Side-chain replacements in a minibinder for a LytTR-type domain protein

A valine, the very last residue of its chain, marks one end of the site on the target, an HTH LytTR-type domain-containing protein. Nearby lie hydrophobic helix and strand residues, bordered by acidic side chains. The binder is a 90-residue minibinder. Every structure and binding outcome here comes from computation, and nothing has been measured.

Target sequence: MKIRFEEKQDIPENDPCVVIQAKHLSDQAREVMDYLEQFSTVNQVVIPIKTDDHLIMVKIDDIILAEIDKNQLTIYTTDKTFTVRDTLTNFQHRINRRNFLQISRHAVMNIDHLESLSDSFSGNMMAKLTRGVKSSVSRKYVKSLMDYLGV

Starting binder: GFIVDFRAFLKSPFFKGFSSLRGKMALLIFFVKRFKPKAVKSSERAREIRRELEKLVKEAEKDPNERIKLELQKKLRELRRVIKEDEAKQ

Modelled complex:
Amino acid sequence: MKIRFEEKQDIPENDPCVVIQAKHLSDQAREVMDYLEQFSTVNQVVIPIKTDDHLIMVKIDDIILAEIDKNQLTIYTTDKTFTVRDTLTNFQHRINRRNFLQISRHAVMNIDHLESLSDSFSGNMMAKLTRGVKSSVSRKYVKSLMDYLGV
Amino acid sequence: GFIVDFRAFLKSPFFKGFSSLRGKMALLIFFVKRFKPKAVKSSERAREIRRELEKLVKEAEKDPNERIKLELQKKLRELRRVIKEDEAKQ
């Protein structure tokens, strides 16, 4: 197997592309793909999100917020917004990252996308996230935010 | 086809740690503004820590960095401890 690095100016910084070139999708090529997928799972960079039509690979770092309404999970990312059939608990378990914290009964926030947190008139708080995404933070979940900070 | 680029992969944020300065700073600033000692029940030590936190928050809002984040965390933890001690002396 030959390995080379190629610079491409149109690829975003810190978002490298992996391309496997072979005459056929051989067993060896599949083993390399499986290794890369297994590597990603152990130190998971992306997760598969199954929509009605197709499977989308989403970078975990690009996920801003996930909100549940009944059995529909809306996932806000830096590029697009997806709606899938899932539970909030299952989604959070699949991500398995400490920076994804539940902020209400219906929302999980990626702390890395938090820009500000403020009080609101309802006694809840308002999280302002990247791309103008906003979500209410219930007082019940304040302790978990403080525990995340180690204070 | 796929192009395998192990050098770029090894240099990715994946290997450099996963701490977010922005998100943690936003939480710290919010909690510092929320934790105010009561004047009647608070010690001079609690009020002193509070003043130090207010100065650090102003610095953080102008030039956020990892050093200020760590100082905010340390002092906010200390303030919570001192407030609990002050309240226990009632």

Each trial makes one or more replacements in the parent sequence, the best binder so far, and is compared with it.

Problem 1. Is Ala26→Gly, in the binder's first helix, a predicted gain, a loss or neutral for binding?

Solution. Neutral. Ala26 rests against target Leu114, and glycine, lacking the methyl group, keeps no steady contact. The binder shifts and its Leu27 also leaves Leu114, but its Phe2 and Ile3 reach target Asp119 and Ser118, which may compensate. Ala26 stays.

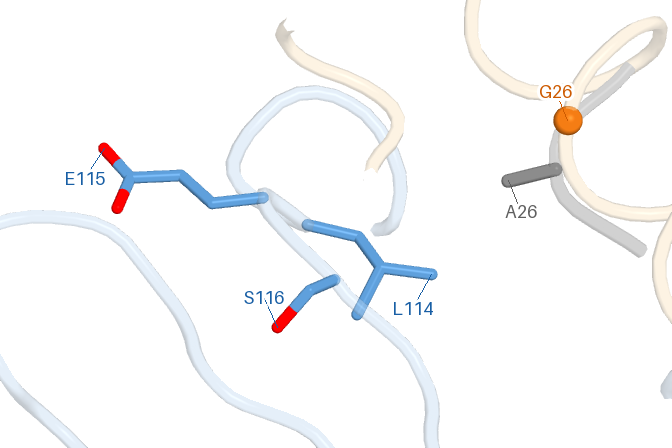
Ala26→Gly with target Leu114, Glu115 and Ser116; in close-ups the old side chain is gray, the new one orange and the target's residues blue. Each close-up shows one of several predicted models, with close polar atoms joined by dashes; the text goes by what most predictions agree on, which may be fewer bonds.

Problem 2. Is Phe31→Tyr, in the first helix, predicted to strengthen or weaken binding?

Solution. It is predicted to weaken it. Phe31 nestles among target Val142, Leu145, Met146 and Leu149. Tyrosine keeps only Met146, in a shifted pose where binder Leu27 picks up Leu145. A hydroxyl is probably hard to accommodate in so nonpolar a patch. Phe31 stays.

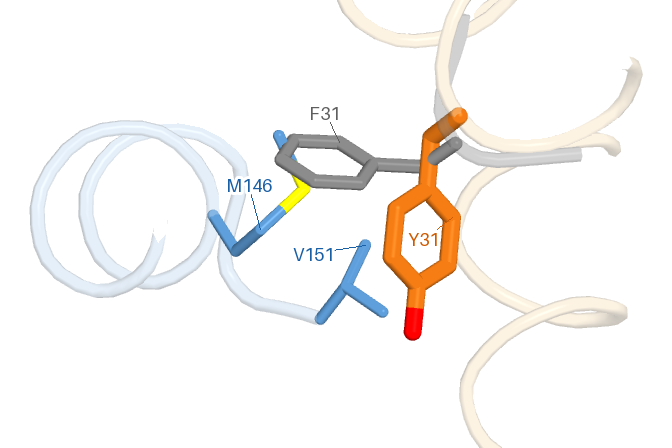
Phe31→Tyr with target Met146 and Val151, the old binder laid onto the new pose.

Problem 3. With Leu27→Gln, Phe30→Leu and Arg80→Glu, should the binder hold the target more or less avidly in the model?

Solution. Far less avidly, and the variant cannot be placed reliably on the target. In the parent sequence, Leu27 meets target Ile111, Leu114 and Leu149, Phe30 covers Leu117, Ser118 and Met125, and Arg80 lies against Met146 and Val151, hydrogen-bonding to the latter's backbone. Added polarity, a lost ring and a reversed charge could each hurt, and their effects cannot be separated. All are dropped.

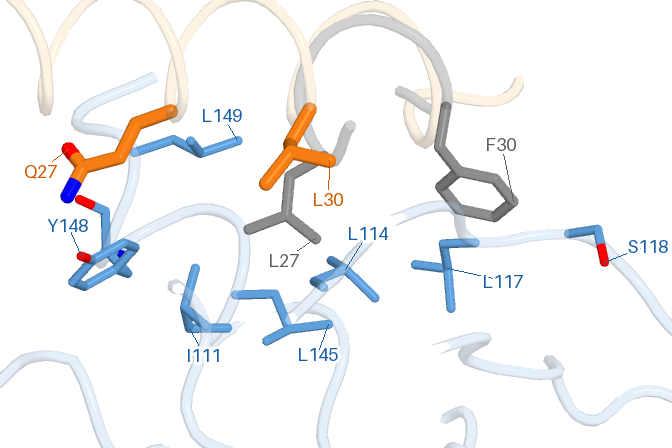
Leu27→Gln and Phe30→Leu, laid onto the earlier pose, with target residues including Ile111, Leu114, Leu117 and Leu149.

Problem 4. What affinity change is expected from Ile3→Met, Gln73→Glu and Arg80→Val?

Solution. A decrease. Binder position 3, in a loop, has no steady contact either way. In the third helix, Gln73 hydrogen-bonds to the backbone of target Leu149, a bond that glutamate, with no side-chain donor, loses. Val80 still touches target Val151 but gives up Met146 and the backbone bond. These losses plausibly matter together, although binder Arg77 reaches the Leu149 backbone as the pose moves. None is kept.

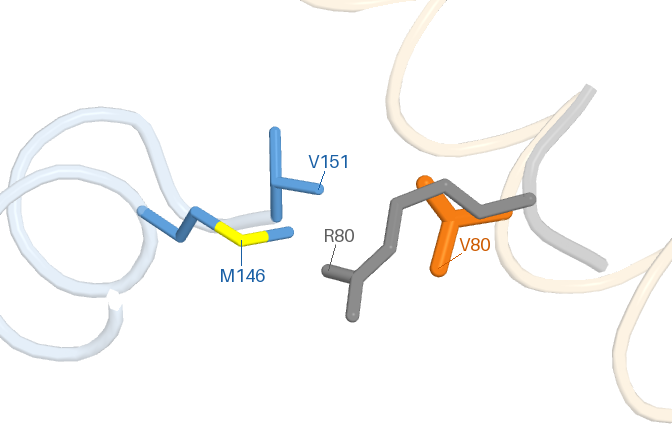
Arg80→Val with target Met146 and Val151.

Problem 5. Do Phe9→Glu, Leu28→Ile and Phe30→Ile, all in the first helix, give a tighter or looser predicted binder?

Solution. Much looser. Binder position 9 has no steady contact before or after, and Ile28 touches target Leu149 as leucine does. Ile30 keeps target Leu117 but loses Ser118 and Met125, the latter passing to binder Arg34. The binder shifts, parting its Arg22 from target Asp112 and its Ala26 from Leu114. The missing ring is a suspect, but β-branched isoleucines could also unsettle the helix. The parent sequence stands.

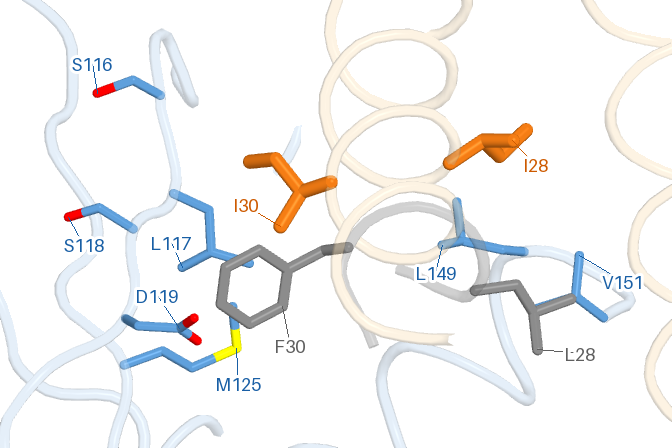
Leu28→Ile and Phe30→Ile with target residues including Leu117, Ser118, Met125 and Leu149.

Problem 6. A colleague thinks Ile3→Phe lowers predicted binding. Do you agree?

Solution. Yes, it is predicted to bind more poorly. Unlike isoleucine, Phe3 settles on target Ser116 and Ser118, and binder Val4 and Phe6 form backbone hydrogen bonds with that strand. However, the pose changes: binder Arg22 loses target Asp112, while Ala26 and Leu27 lose Leu114. The new contacts apparently do not repay the old ones, so Ile3 stays.

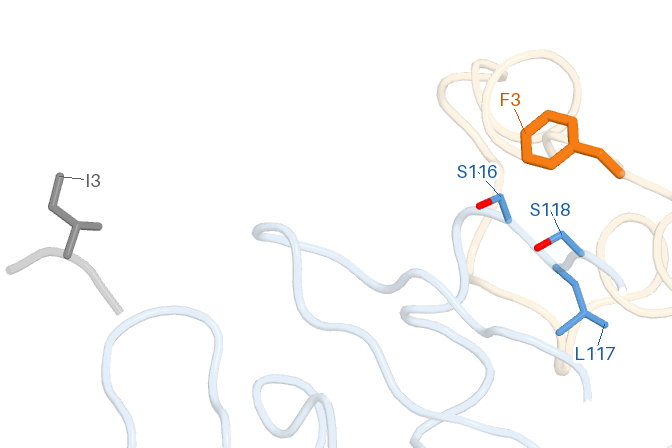
Ile3→Phe with target Ser116, Leu117 and Ser118, the old binder laid onto the new pose.

Problem 7. Label Ser20→Arg, in the first helix, as a predicted gain, a loss or neutral.

Solution. A gain. Ser20 touches target Asp112 and hydrogen-bonds to it. Arginine keeps the contact and forms a salt bridge, so matching this acid with a positive charge probably explains the improvement. Arg20 joins the parent sequence.

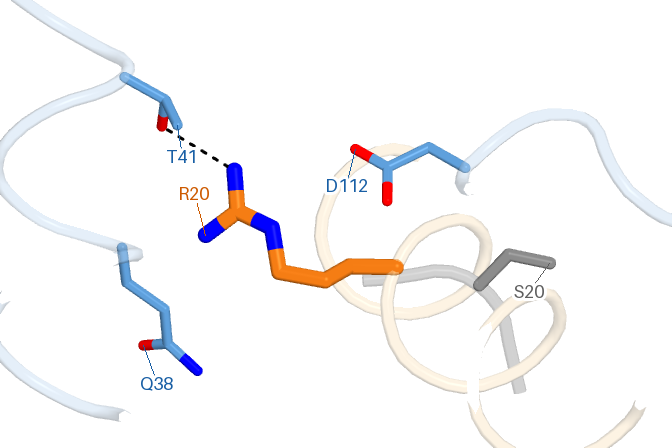
Ser20→Arg with target Gln38, Thr41 and Asp112, the old binder laid onto the new pose.

Problem 8. Does the model have Phe35→Tyr strengthening or weakening binding?

Solution. Neither; predicted binding stays about the same. Both rings lie against target Met146 from a binder loop, although the pose moves. The hydroxyl seems to be tolerated here without finding a partner. Phe35 stays.

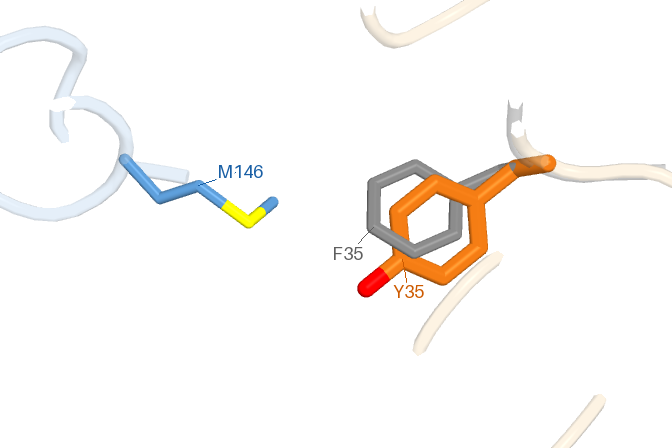
Phe35→Tyr with target Met146.

Problem 9. Would you expect Gly23→Ala, in the first helix, to bind more or less avidly than the parent sequence?

Solution. Less avidly, by prediction. Gly23 only grazes target Ile111 and Leu114, and alanine brushes these and Asp112. The binder moves, and its Ala26 loses Leu114. Alanine usually favors a helix, but here the helix may pass too close to the target to fit a methyl group. Gly23 stays.

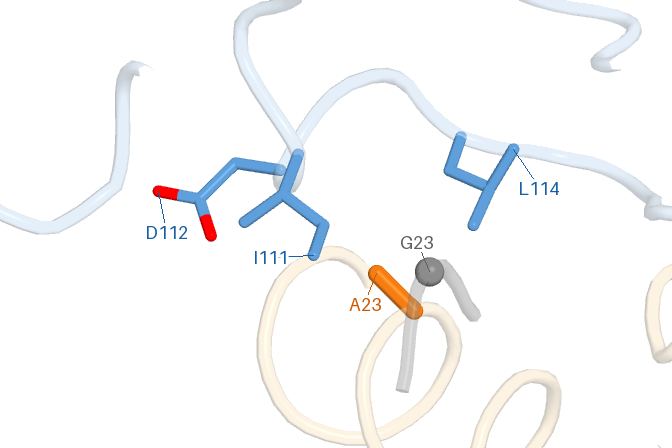
Gly23→Ala with target Ile111, Asp112 and Leu114.

Problem 10. How is affinity expected to change with Lys24→Asn, Leu70→Asn and Gln73→Arg?

Solution. It increases. Lys24 touches target Tyr148 and Leu149, whereas Asn24 keeps only Leu149 in the shifted pose. In the third helix, Leu70 has no steady partner, but Asn70 hydrogen-bonds to target Glu31. Arg73 preserves glutamine's bond to the target's Leu149 backbone. The new polar link may help, but no single replacement can be credited. All three enter the parent sequence.

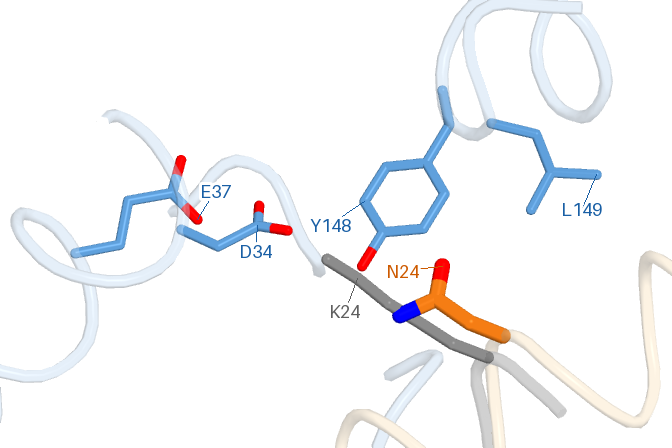
Lys24→Asn with target Asp34, Glu37, Tyr148 and Leu149.

Problem 11. Relative to the parent sequence, is the Val4→Lys variant modelled as tighter or looser?

Solution. Neither; the predicted affinities are similar. This binder loop position has no steady target contact with either side chain, which may explain the indifference. Binder Arg22 gains a salt bridge to target Glu115 without evident benefit. Val4 stays.

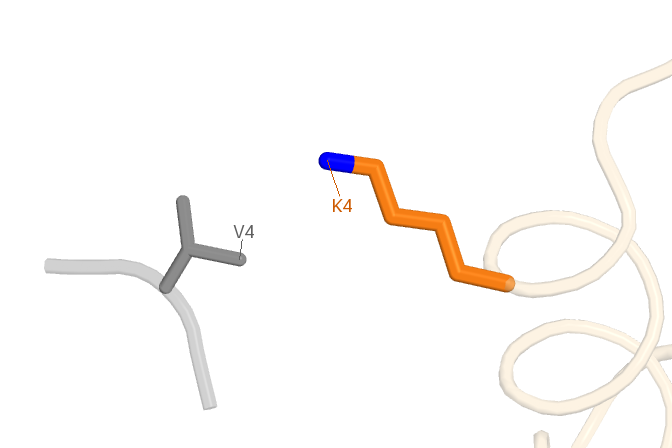
Val4→Lys, the old binder laid onto the new pose, with no target residue close enough to draw.

Problem 12. My colleague expects Phe31→Trp to weaken binding. Does the prediction agree?

Solution. It does. Tryptophan keeps target Val142 and Met146 but loses Leu145 and Leu149, and binder Phe30 slips off target Asp119. Since tyrosine also fares worse, the patch seems to select for the shape of a plain phenyl ring. Phe31 stays.

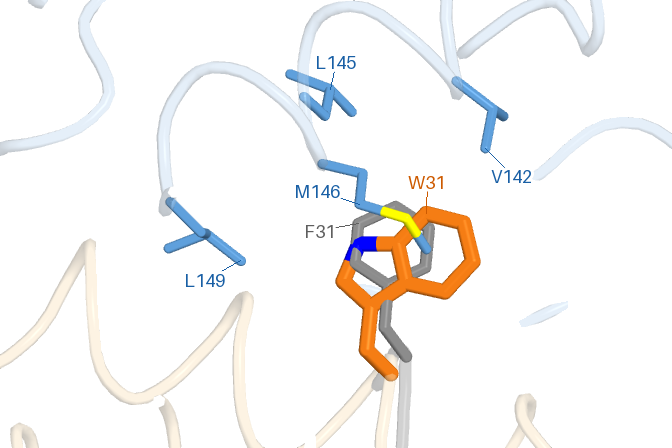
Phe31→Trp with target Val142, Leu145, Met146 and Leu149.

Problem 13. Do Lys16→Tyr, Phe30→Ile and Lys74→His amount to a predicted gain, a loss or no change?

Solution. A large loss. In the first helix, Lys16 forms a salt bridge with target Asp61 and a hydrogen bond to the Thr41 backbone, while tyrosine only skims Gln38 and Asp61. Ile30 retains target Leu117 but gives up Ser118, Asp119 and Met125. In the third helix, His74 hydrogen-bonds to target Asp27, which lysine scarcely reaches. Every variant so far without a ring at position 30 fares badly, though always alongside other replacements. None of these is kept.

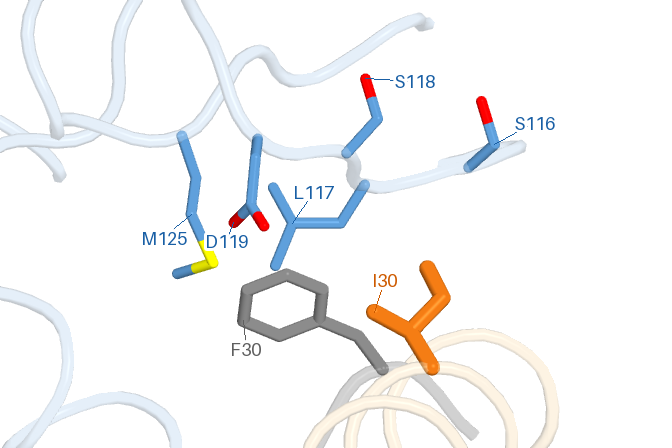
Phe30→Ile with target Ser116, Leu117, Ser118, Asp119 and Met125.

Problem 14. Is Lys16→Leu predicted to make binding stronger or weaker?

Solution. Neither; it stays about level. Leucine exchanges the polar links to target Thr41 and Asp61 for nonpolar contact with Val42. The salt bridge thus appears dispensable, making its removal an unlikely sole cause of the previous trial's large loss. Lys16 stays.

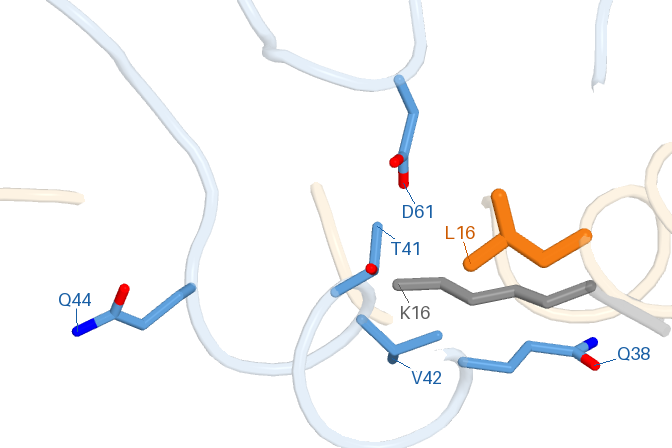
Lys16→Leu with target Gln38, Thr41, Val42, Gln44 and Asp61.

Problem 15. Is the Arg22→Tyr variant computed to bind more or less avidly?

Solution. Far less avidly. From the first helix, Arg22 hydrogen-bonds to the backbone of target Asp112. Tyrosine loses that bond and makes only glancing contact with Leu114 as the binder shifts. A flexible, positive donor probably suits this spot, near the target's acidic Asp112 and Glu115, better than a rigid ring. Arg22 stays.

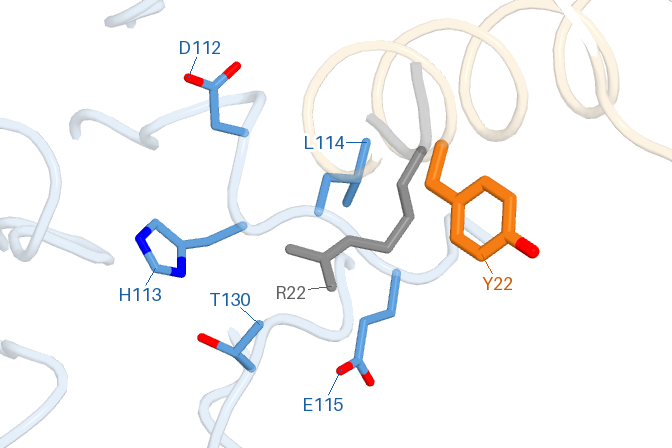
Arg22→Tyr with target Asp112, His113, Leu114, Glu115 and Thr130.

Problem 16. What is the expected affinity change for Phe30→Tyr?

Solution. An increase. Tyrosine preserves the ring's contacts with target Leu117, Ser118, Asp119 and Met125 and adds a hydrogen bond to Asp119. Unlike at position 31, the hydroxyl probably benefits from an acceptor within reach. Elsewhere, binder Arg20 bonds to target Asn99, Lys69 pairs with target Asp34, and Lys74 meets target Asp27. Tyr30 joins the parent sequence.

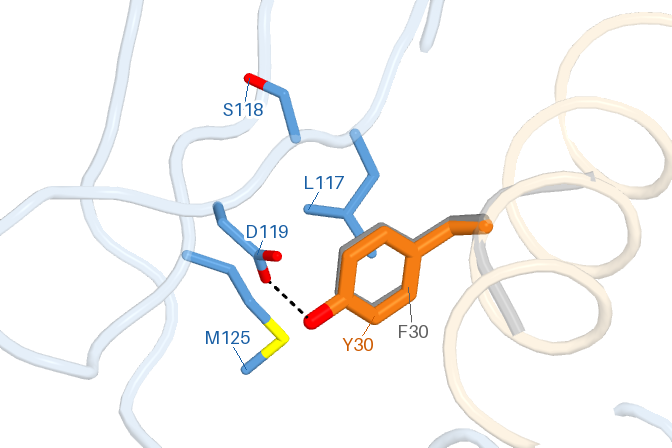
Phe30→Tyr with target Leu117, Ser118, Asp119 and Met125.

Problem 17. With Lys11→Ser, Phe31→Ile and Val40→Lys, is the predicted complex tighter or looser?

Solution. Looser. Binder positions 11 and 40 have no steady target contacts before or after. Ile31 holds only Met146 of the target's hydrophobic patch. As the pose moves, binder Phe35 leaves Met146 and Arg20 loses target Glu37 and Asn99, despite new contacts from Asn24 and Arg73. Poorer filling at position 31 is the likeliest cause, though it is not isolated. The parent sequence stands.

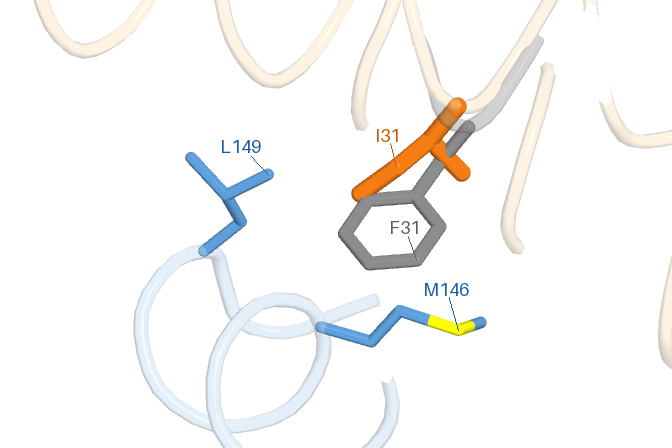
Phe31→Ile with target Met146 and Leu149, the old binder laid onto the new pose.

The best design is the variant from trial 16, carrying Ser20→Arg, Lys24→Asn, Phe30→Tyr, Leu70→Asn and Gln73→Arg. Its interface is modelled with confidence, and it is predicted to bind far better than the starting binder.

Final binder: GFIVDFRAFLKSPFFKGFSRLRGNMALLIYFVKRFKPKAVKSSERAREIRRELEKLVKEAEKDPNERIKNELRKKLRELRRVIKEDEAKQ

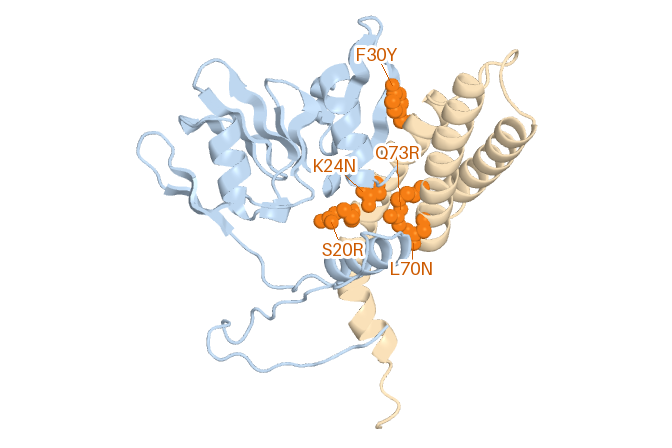
The final complex, with the target pale blue, the binder pale orange and side chains that differ from the start as orange spheres.

The predictions favor a hydrophobic core on the binder's first helix: phenylalanine at 31 against target Val142, Leu145, Met146 and Leu149, flanked by Leu27 and Leu28, and tyrosine at 30, covering target Leu117 and Met125 while bonding to Asp119. Around target Asp112 they favor arginines at binder positions 20 and 22, with glycine at 23. On the third helix, the favored design uses polar Asn70 near target Glu31, and Arg73, Arg77 and Arg80 along the target's last residues, although these are not tested singly.

The predictions disfavor tyrosine or tryptophan at binder position 31, tyrosine at 22, alanine at 23 and phenylalanine at 3. Combinations that remove the ring at 30 or 31, or Arg80, also fare worse. Positions 4, 16, 26 and 35 tolerate the single replacements tried, with no predicted gain.